Mutating a minibinder against a bacterial GYD domain protein

The starting design is a helical minibinder of 93 residues: GVIRQLEELLARASEAGLSLAELKRLRQEMIDILKANPNSFASPQKFQRAVSQLQNQEIDDAEEEKMFLRAMIQEAMNQISRAARRRARRAAQ

Its target is a GYD domain-containing protein from bacteria, or possibly one domain of it: MIFHITSQHDYESCEGTQEQRGEDVRPRSERQQWVEGNDKVKVIGAYGYQTQHRYYAIVEADDYADVQALFSAAGHIRAGEVEVVPVNDAIAKRKEFGEWGKYPV

In silico complex, binder last:
Amino acid sequence: MIFHITSQHDYESCEGTQEQRGEDVRPRSERQQWVEGNDKVKVIGAYGYQTQHRYYAIVEADDYADVQALFSAAGHIRAGEVEVVPVNDAIAKRKEFGEWGKYPV
Amino acid sequence: GVIRQLEELLARASEAGLSLAELKRLRQEMIDILKANPNSFASPQKFQRAVSQLQNQEIDDAEEEKMFLRAMIQEAMNQISRAARRRARRAAQ
Repeated sequence: MIFHITSQHDYESCEGTQEQRGEDVRPRSERQQWVEGNDKVKVIGAYGYQTQHRYYAIVEADDYADVQALFSAAGHIRAGEVEVVPVNDAIAKRKEFGEWGKYPV
Repeated sequence: GVIRQLEELLARASEAGLSLAELKRLRQEMIDILKANPNSFASPQKFQRAVSQLQNQEIDDAEEEKMFLRAMIQEAMNQISRAARRRARRAAQ
């Protein structure tokens, strides 16, 4: 199943903000490791609107709980709000129906 | 409350051997539960997004319907629980 994720960090809870103040935080490379996924969650795409402390991802997984666990381990739940929504793959659907590349035919 | 109703629905949606039609009936039950509790979400927009997706998502496979329905219930429970905690904190101020 494909999931769309929106992760919105609160300014004060974001580790990037805490790092700018000289607070002890995890290394940036460790904080960003979630984009590689794990054995249960395949990260298809990961994107940042970093000036607004907002992140977007498209992932594939069998279980909602595994997706939530990935973002919890990444610290995104503590940093703010994570919304995890199952979505259709519109490109795959259009190819399955034989419609890809044929409009307007 | 609404969380307990959703927990019970999640358990029913997780049973083995449900047909697509049975799962679609459970999806309608979820819609009915949410509509009976419209203020349980953090905002009208979050409520409307959840209900709209439940009403409009087209799925023609029982296993896909089961995975979709279970995920929607779990996300709704998460959002409702978070909103309830925020409202309780504001009321204590």

Every structure and change in binding described here is computed, not measured at the bench.

The binder lays helix 4 against a target strand that runs from Glu81 to Pro86. Binder Ala71 sits among the target's Phe3, Tyr64 and Pro86, and binder Phe68 and Met72 also lean on that proline. One turn past Ala71, binder Glu75 meets the target's Tyr64, Glu83 and Val84. From helix 3, binder Lys46 and Arg49 form salt bridges with target Glu81 and Glu83, respectively. Each mutant is made from the best design so far, called the parent, and is compared with it.

1. What happens if we change the binder's glutamate 75 to arginine? The glutamate hydrogen-bonds to target Tyr64 and the backbone of target Val84, while lying near the like charge of target Glu83. Predicted affinity falls sharply. The mutant cannot be placed reliably on the target, so there are no new contacts to read. Arginine would relieve the charge repulsion, but it is longer and cannot accept hydrogen bonds as a carboxylate does, which probably matters more.

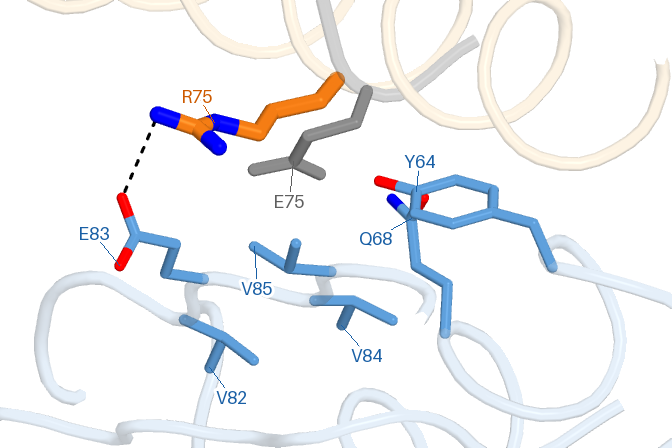
Glutamate 75 to arginine, with the old side chain in gray, the new one in orange, and target residues including Tyr64, Glu83 and Val84 in blue. These views use one predicted model apiece and draw its polar contacts as dashes; a bond that most other predictions lack is treated as absent in the text.

2. What about glutamate 75 to threonine, which offers target Tyr64 and Val84 a small, neutral hydroxyl group in place of the carboxylate? This mutant is a poorer predicted binder. Threonine keeps a hydrogen bond to the Val84 backbone and touches target Val85 and Pro86, but it loses Tyr64, and several salt bridges rearrange elsewhere. It seems too short to link the target's strand to the helix bearing Tyr64.

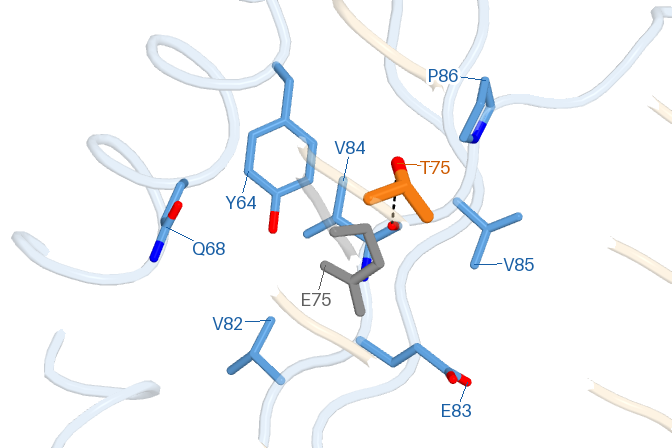
Glutamate 75 to threonine, beside target Tyr64, Val84, Val85 and Pro86.

3. What does alanine 16 to proline do, at a binder loop position that has no lasting contact with the target? It is predicted to stabilize the complex, and this mutant becomes the parent. The proline makes no lasting contact either, so the interface does not explain the gain. Because its ring restricts the backbone, it may steady the loop and with it the binder's fold.

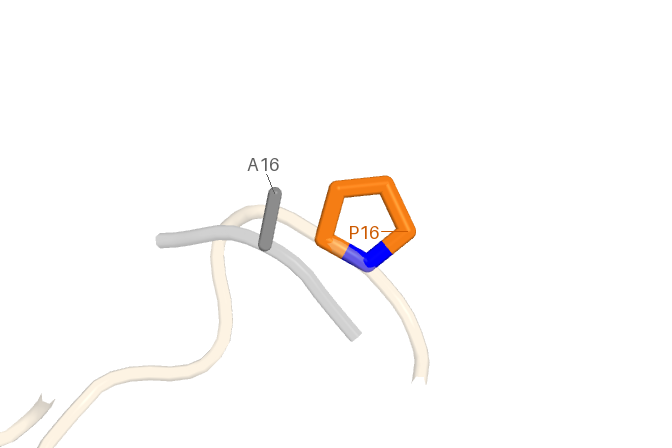
Alanine 16 to proline, with no target residue near enough to be drawn.

4. How does glutamate 75 to methionine fare, putting a long nonpolar chain where the carboxylate bonds to target Tyr64 and Val84? It is predicted to weaken binding. Methionine rests against target Tyr64 and Val85 but makes neither hydrogen bond. Binder Phe68 also loses target Pro86, and binder Ala71 loses Tyr64. Filling the space appears to replace only part of what glutamate provides.

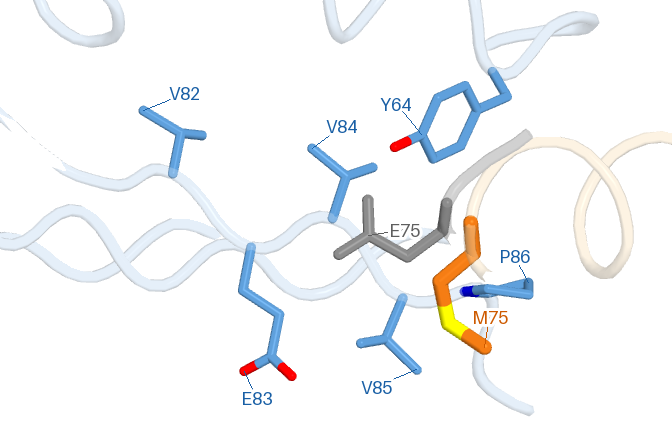
Glutamate 75 to methionine, with target Tyr64 and the strand from Val82 to Pro86.

5. And glutamate 75 to alanine, which leaves a methyl group facing target Tyr64, Glu83 and Val84? The mutation is predicted to be highly damaging. Alanine still touches Tyr64, but both hydrogen bonds and the contacts with the strand disappear, and binder Ala71 comes away from Tyr64. The likely reason is that alanine offers neither threonine's hydrogen bond nor methionine's bulk.

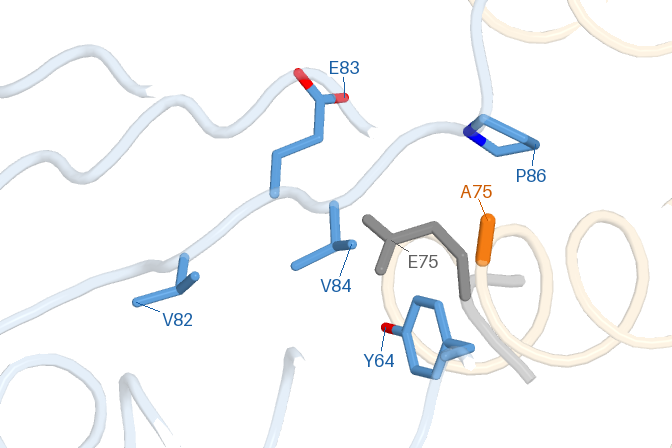
Glutamate 75 to alanine, near target Tyr64, Glu83 and Val84.

6. Binder Gln57, in a loop, hydrogen-bonds to target Asn88, so what follows from changing glutamine 57 to glutamate? Predicted affinity is about the same, and the parent stays. The glutamate also bonds to Asn88, and elsewhere binder Arg70 pairs with target Asp63. Either side chain can accept a hydrogen bond from asparagine, which may be all this contact needs.

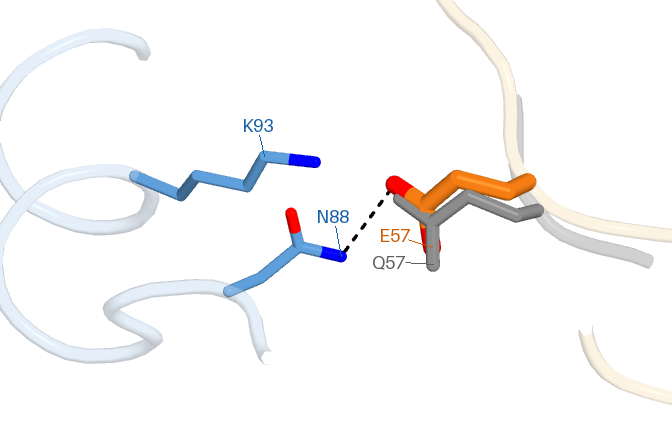
Glutamine 57 to glutamate, with target Asn88 and Lys93.

7. What if we change phenylalanine 68 to leucine, where the binder's aromatic ring lies against target Pro86? Predicted affinity falls. Leucine still touches the proline, but binder Gln53 loses its hydrogen bond to the Pro86 backbone, and binder Arg82 loses its salt bridge to target Glu81. Aromatic faces pair well with proline rings, and the smaller leucine may let the binder settle differently.

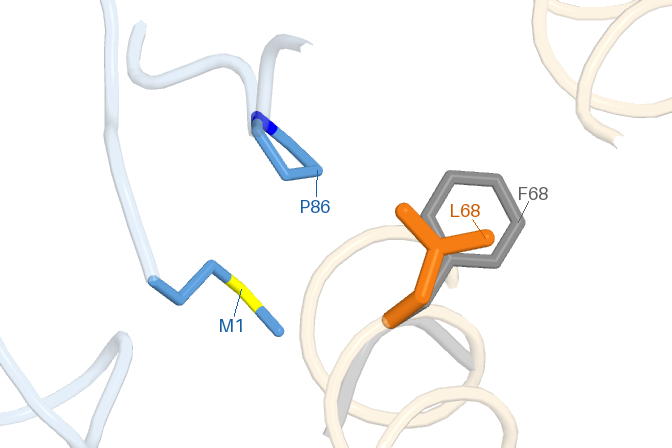
Phenylalanine 68 to leucine, beside target Met1 and Pro86.

8. How does the complex respond to alanine 71 to lysine, at the binder position that meets target Phe3, Tyr64 and Pro86? The mutation is predicted to destabilize it severely, and no dependable bound arrangement emerges. A methyl group fits closely among those three rings, whereas a long, charged chain probably finds too little room and too little water.

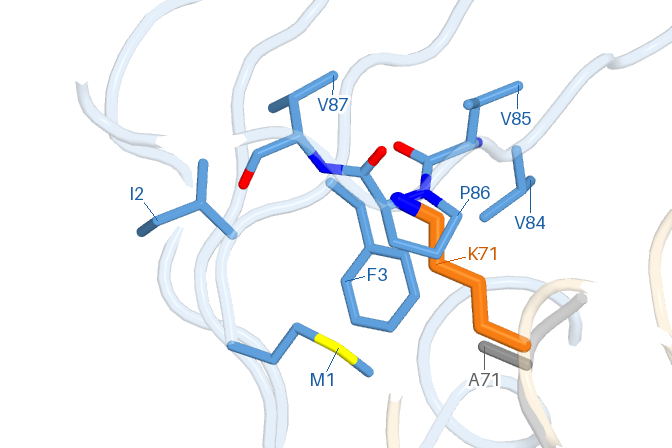
Alanine 71 to lysine, laid onto the parent's pose, with target residues including Phe3, Val84 and Pro86.

9. Binder Met67 rests against target Met1 and Asp62, so what comes of methionine 67 to arginine? It is predicted to strengthen binding, and it joins Pro16 in the parent. Arginine keeps both contacts and adds a salt bridge to Asp62, while binder Arg70 pairs with target Asp63. That second pairing also appears in mutants that bring no gain, so the likelier cause is Arg67 itself, whose stem can stand in for methionine while its tip complements an acidic loop.

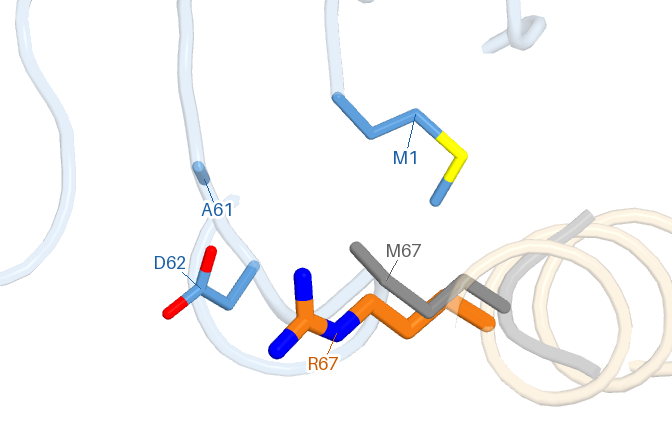
Methionine 67 to arginine, with target Met1, Ala61 and Asp62.

10. What does glutamate 75 to aspartate do, keeping the carboxylate that bonds to target Tyr64 and Val84 on a chain one carbon shorter? This mutant is a much poorer predicted binder, and its position on the target is uncertain. Negative charge alone does not seem to be enough. Aspartate may bring the cost of burying an acid near target Glu83 without reaching the hydrogen bonds that repay it.

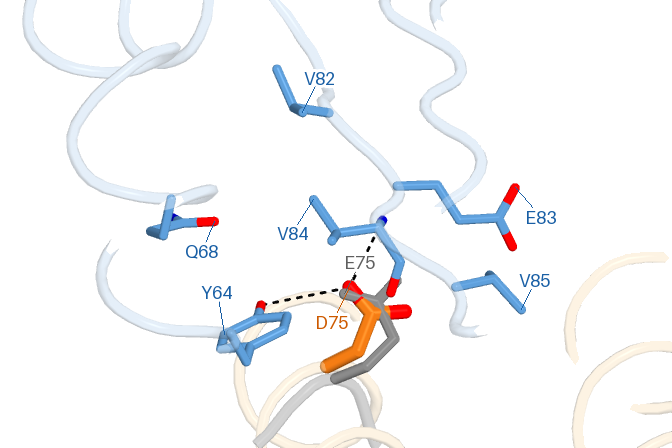
Glutamate 75 to aspartate, with target Tyr64, Gln68, Glu83 and Val84.

11. What happens with arginine 82 to asparagine, given that in this parent the binder's arginine touches target Glu81 without a salt bridge? Predicted affinity rises, and the mutation is carried forward. Asparagine keeps the Glu81 contact, binder Gln79 settles against target Glu83, and binder Asn78 moves its hydrogen bond from target Tyr64 to the backbone of target Val82. The smaller side chain may let this part of helix 4 approach the strand, even though binder Ala71 loses target Pro86 and binder Glu75 again lies near Glu83.

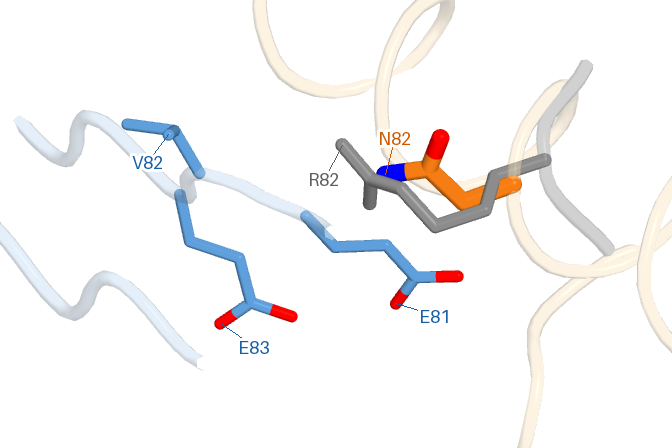
Arginine 82 to asparagine, beside target Glu81, Val82 and Glu83.

12. How does glutamate 75 to alanine fare in this new parent, where the glutamate still bonds to target Tyr64 and Val84? Predicted affinity falls steeply. Alanine only grazes those residues and target Pro86, while binder Phe68 and Ala71 lose their contacts with Pro86 and Tyr64, respectively. The added contacts along the strand apparently cannot substitute for the glutamate.

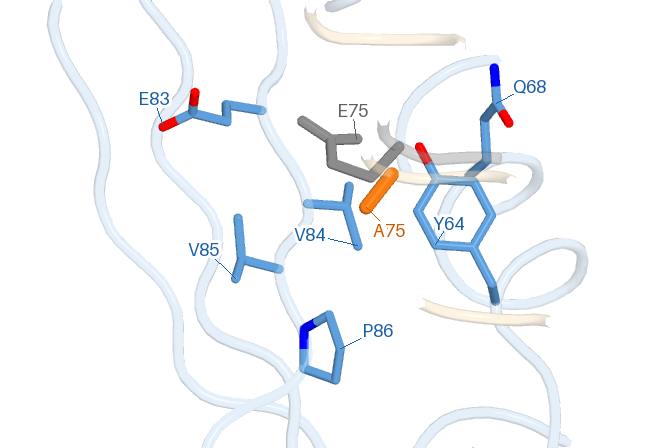
Glutamate 75 to alanine, with target Tyr64, Val84 and Pro86.

13. And what of glutamate 75 to aspartate in the same parent, with the same two hydrogen bonds in play? It is predicted to weaken binding greatly, and again the mutant finds no well-defined place on the target. Seeing this in two backgrounds supports the idea that the reach of the carboxylate matters.

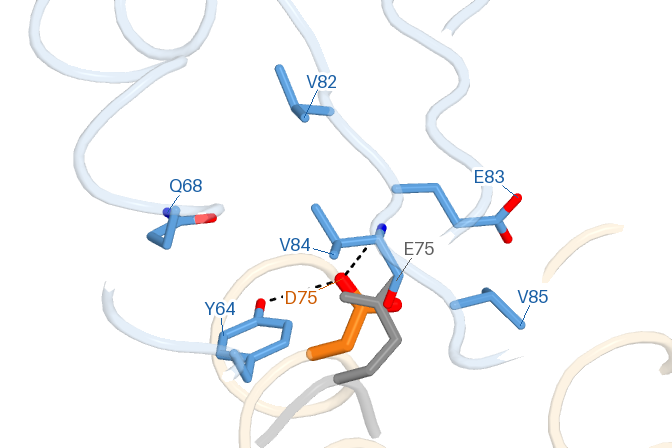
Glutamate 75 to aspartate, near target Tyr64 and the strand from Val82 to Val85.

14. What is the effect of valine 51 to isoleucine, at a position in binder helix 3 with no persistent target contact? It is predicted to be tolerated, without a clear gain, and is not kept. Isoleucine does not engage the target either, and the binder can presumably accommodate one more carbon here.

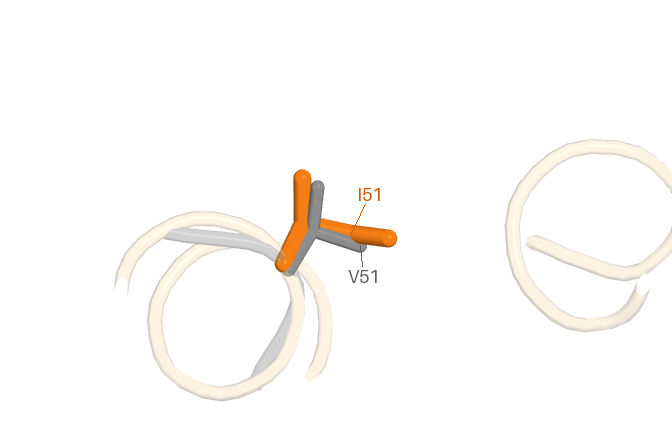
Valine 51 to isoleucine, with no target residue close enough to show.

15. Binder Arg85 now forms a salt bridge with target Glu81, so what does arginine 85 to phenylalanine do? Predicted affinity is essentially unchanged, and the parent stays. Phenylalanine finds no regular partner, but binder Arg86 pairs with target Asp10, and binder Ala71 regains target Pro86. Either the lost bridge contributes little or these contacts offset it.

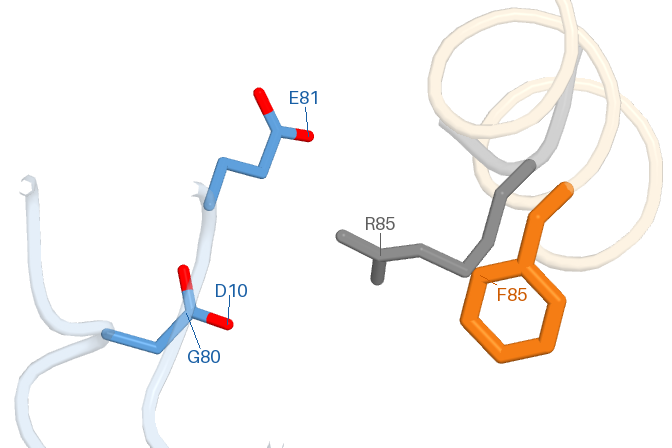
Arginine 85 to phenylalanine, with target Asp10, Gly80 and Glu81.

16. What about lysine 46 to arginine, where the binder's lysine pairs with target Glu83 in this parent? The mutation is predicted to destabilize the complex strongly. Arginine bridges to both target Glu81 and Glu83, and binder Arg86 pairs with target Asp10. However, binder Asn78 loses its backbone hydrogen bond, and binder Gln79 and Asn82 lose their close fit to the strand. The bulkier arginine may ease helix 4 away, at a cost that extra salt bridges do not cover.

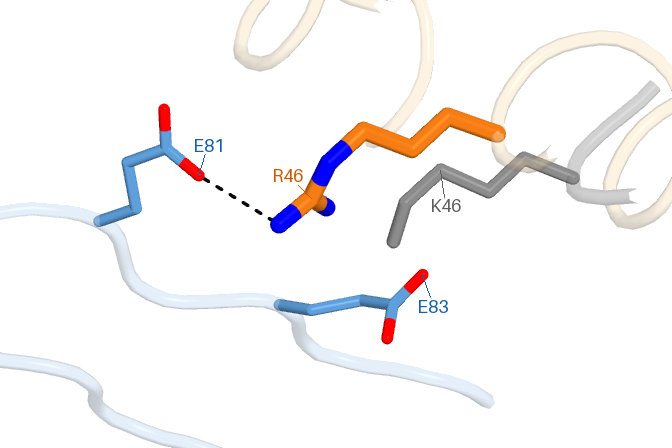
Lysine 46 to arginine, with target Glu81 and Glu83.

17. What happens with asparagine 78 to glutamine, which lengthens the binder side chain that bonds to the backbone of target Val82? This mutant is a far poorer predicted binder. Glutamine loses that bond and only brushes target Tyr64 and Gln68. Binder Gln79 and Asn82 again lose their fit to the strand, although binder Lys46 and Arg86 gain salt bridges to target Glu81 and Asp10, respectively. The extra carbon probably puts the amide out of line with its backbone partner.

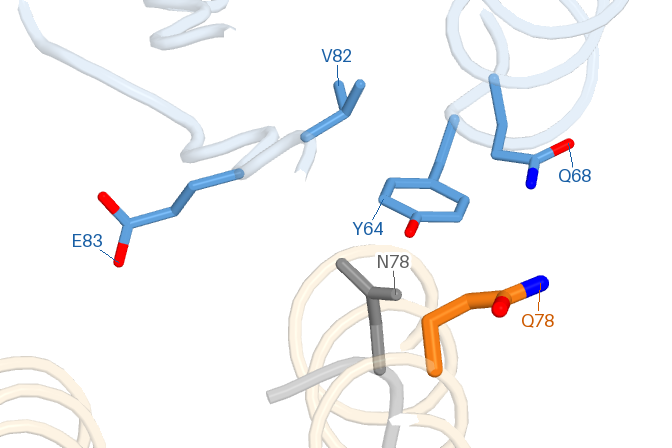
Asparagine 78 to glutamine, with target Tyr64, Gln68, Val82 and Glu83.

The best design overall combines alanine 16 to proline, methionine 67 to arginine and arginine 82 to asparagine. It is a far better predicted binder than the starting design, and its interface is modelled with confidence.

Its sequence is: GVIRQLEELLARASEPGLSLAELKRLRQEMIDILKANPNSFASPQKFQRAVSQLQNQEIDDAEEEKRFLRAMIQEAMNQISNAARRRARRAAQ

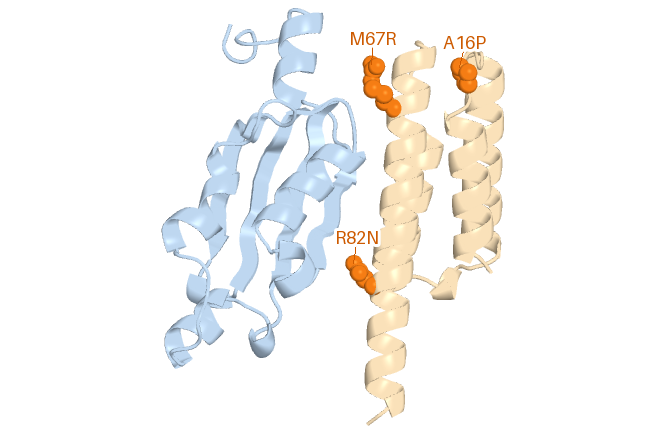
The whole final complex, with the target in pale blue, the binder in pale orange, and the side chains that differ from the start as orange spheres.

So what does this target want from a binder? The predictions favor a helix lying close along the target's strand from Glu81 to Pro86, held by polar side chains of just the length to meet its backbone. Glutamate at binder position 75 links target Val84 and Tyr64, and it outperforms every replacement tried despite the acid beside it. Asparagine at binder position 78 bonds to target Val82. Around the target's Phe3, Tyr64 and Pro86, the predictions favor a small nonpolar residue at binder position 71 and an aromatic ring at 68.

Around this core, they favor arginine at binder position 67 near the target's acidic loop, although only its contact with target Met1 persists in the final model. They also favor lysine at 46, the compact asparagine at 82 and, away from the interface, proline at 16. Binder positions 51, 57 and 85 each tolerate the one change tried. The changes to avoid are a long, charged chain at 71, loss of the ring at 68, and anything that disturbs the backbone hydrogen bonds, including such mild-looking swaps as aspartate at 75, glutamine at 78 and arginine at 46. In these models, added salt bridges do not make up for a looser fit along the strand.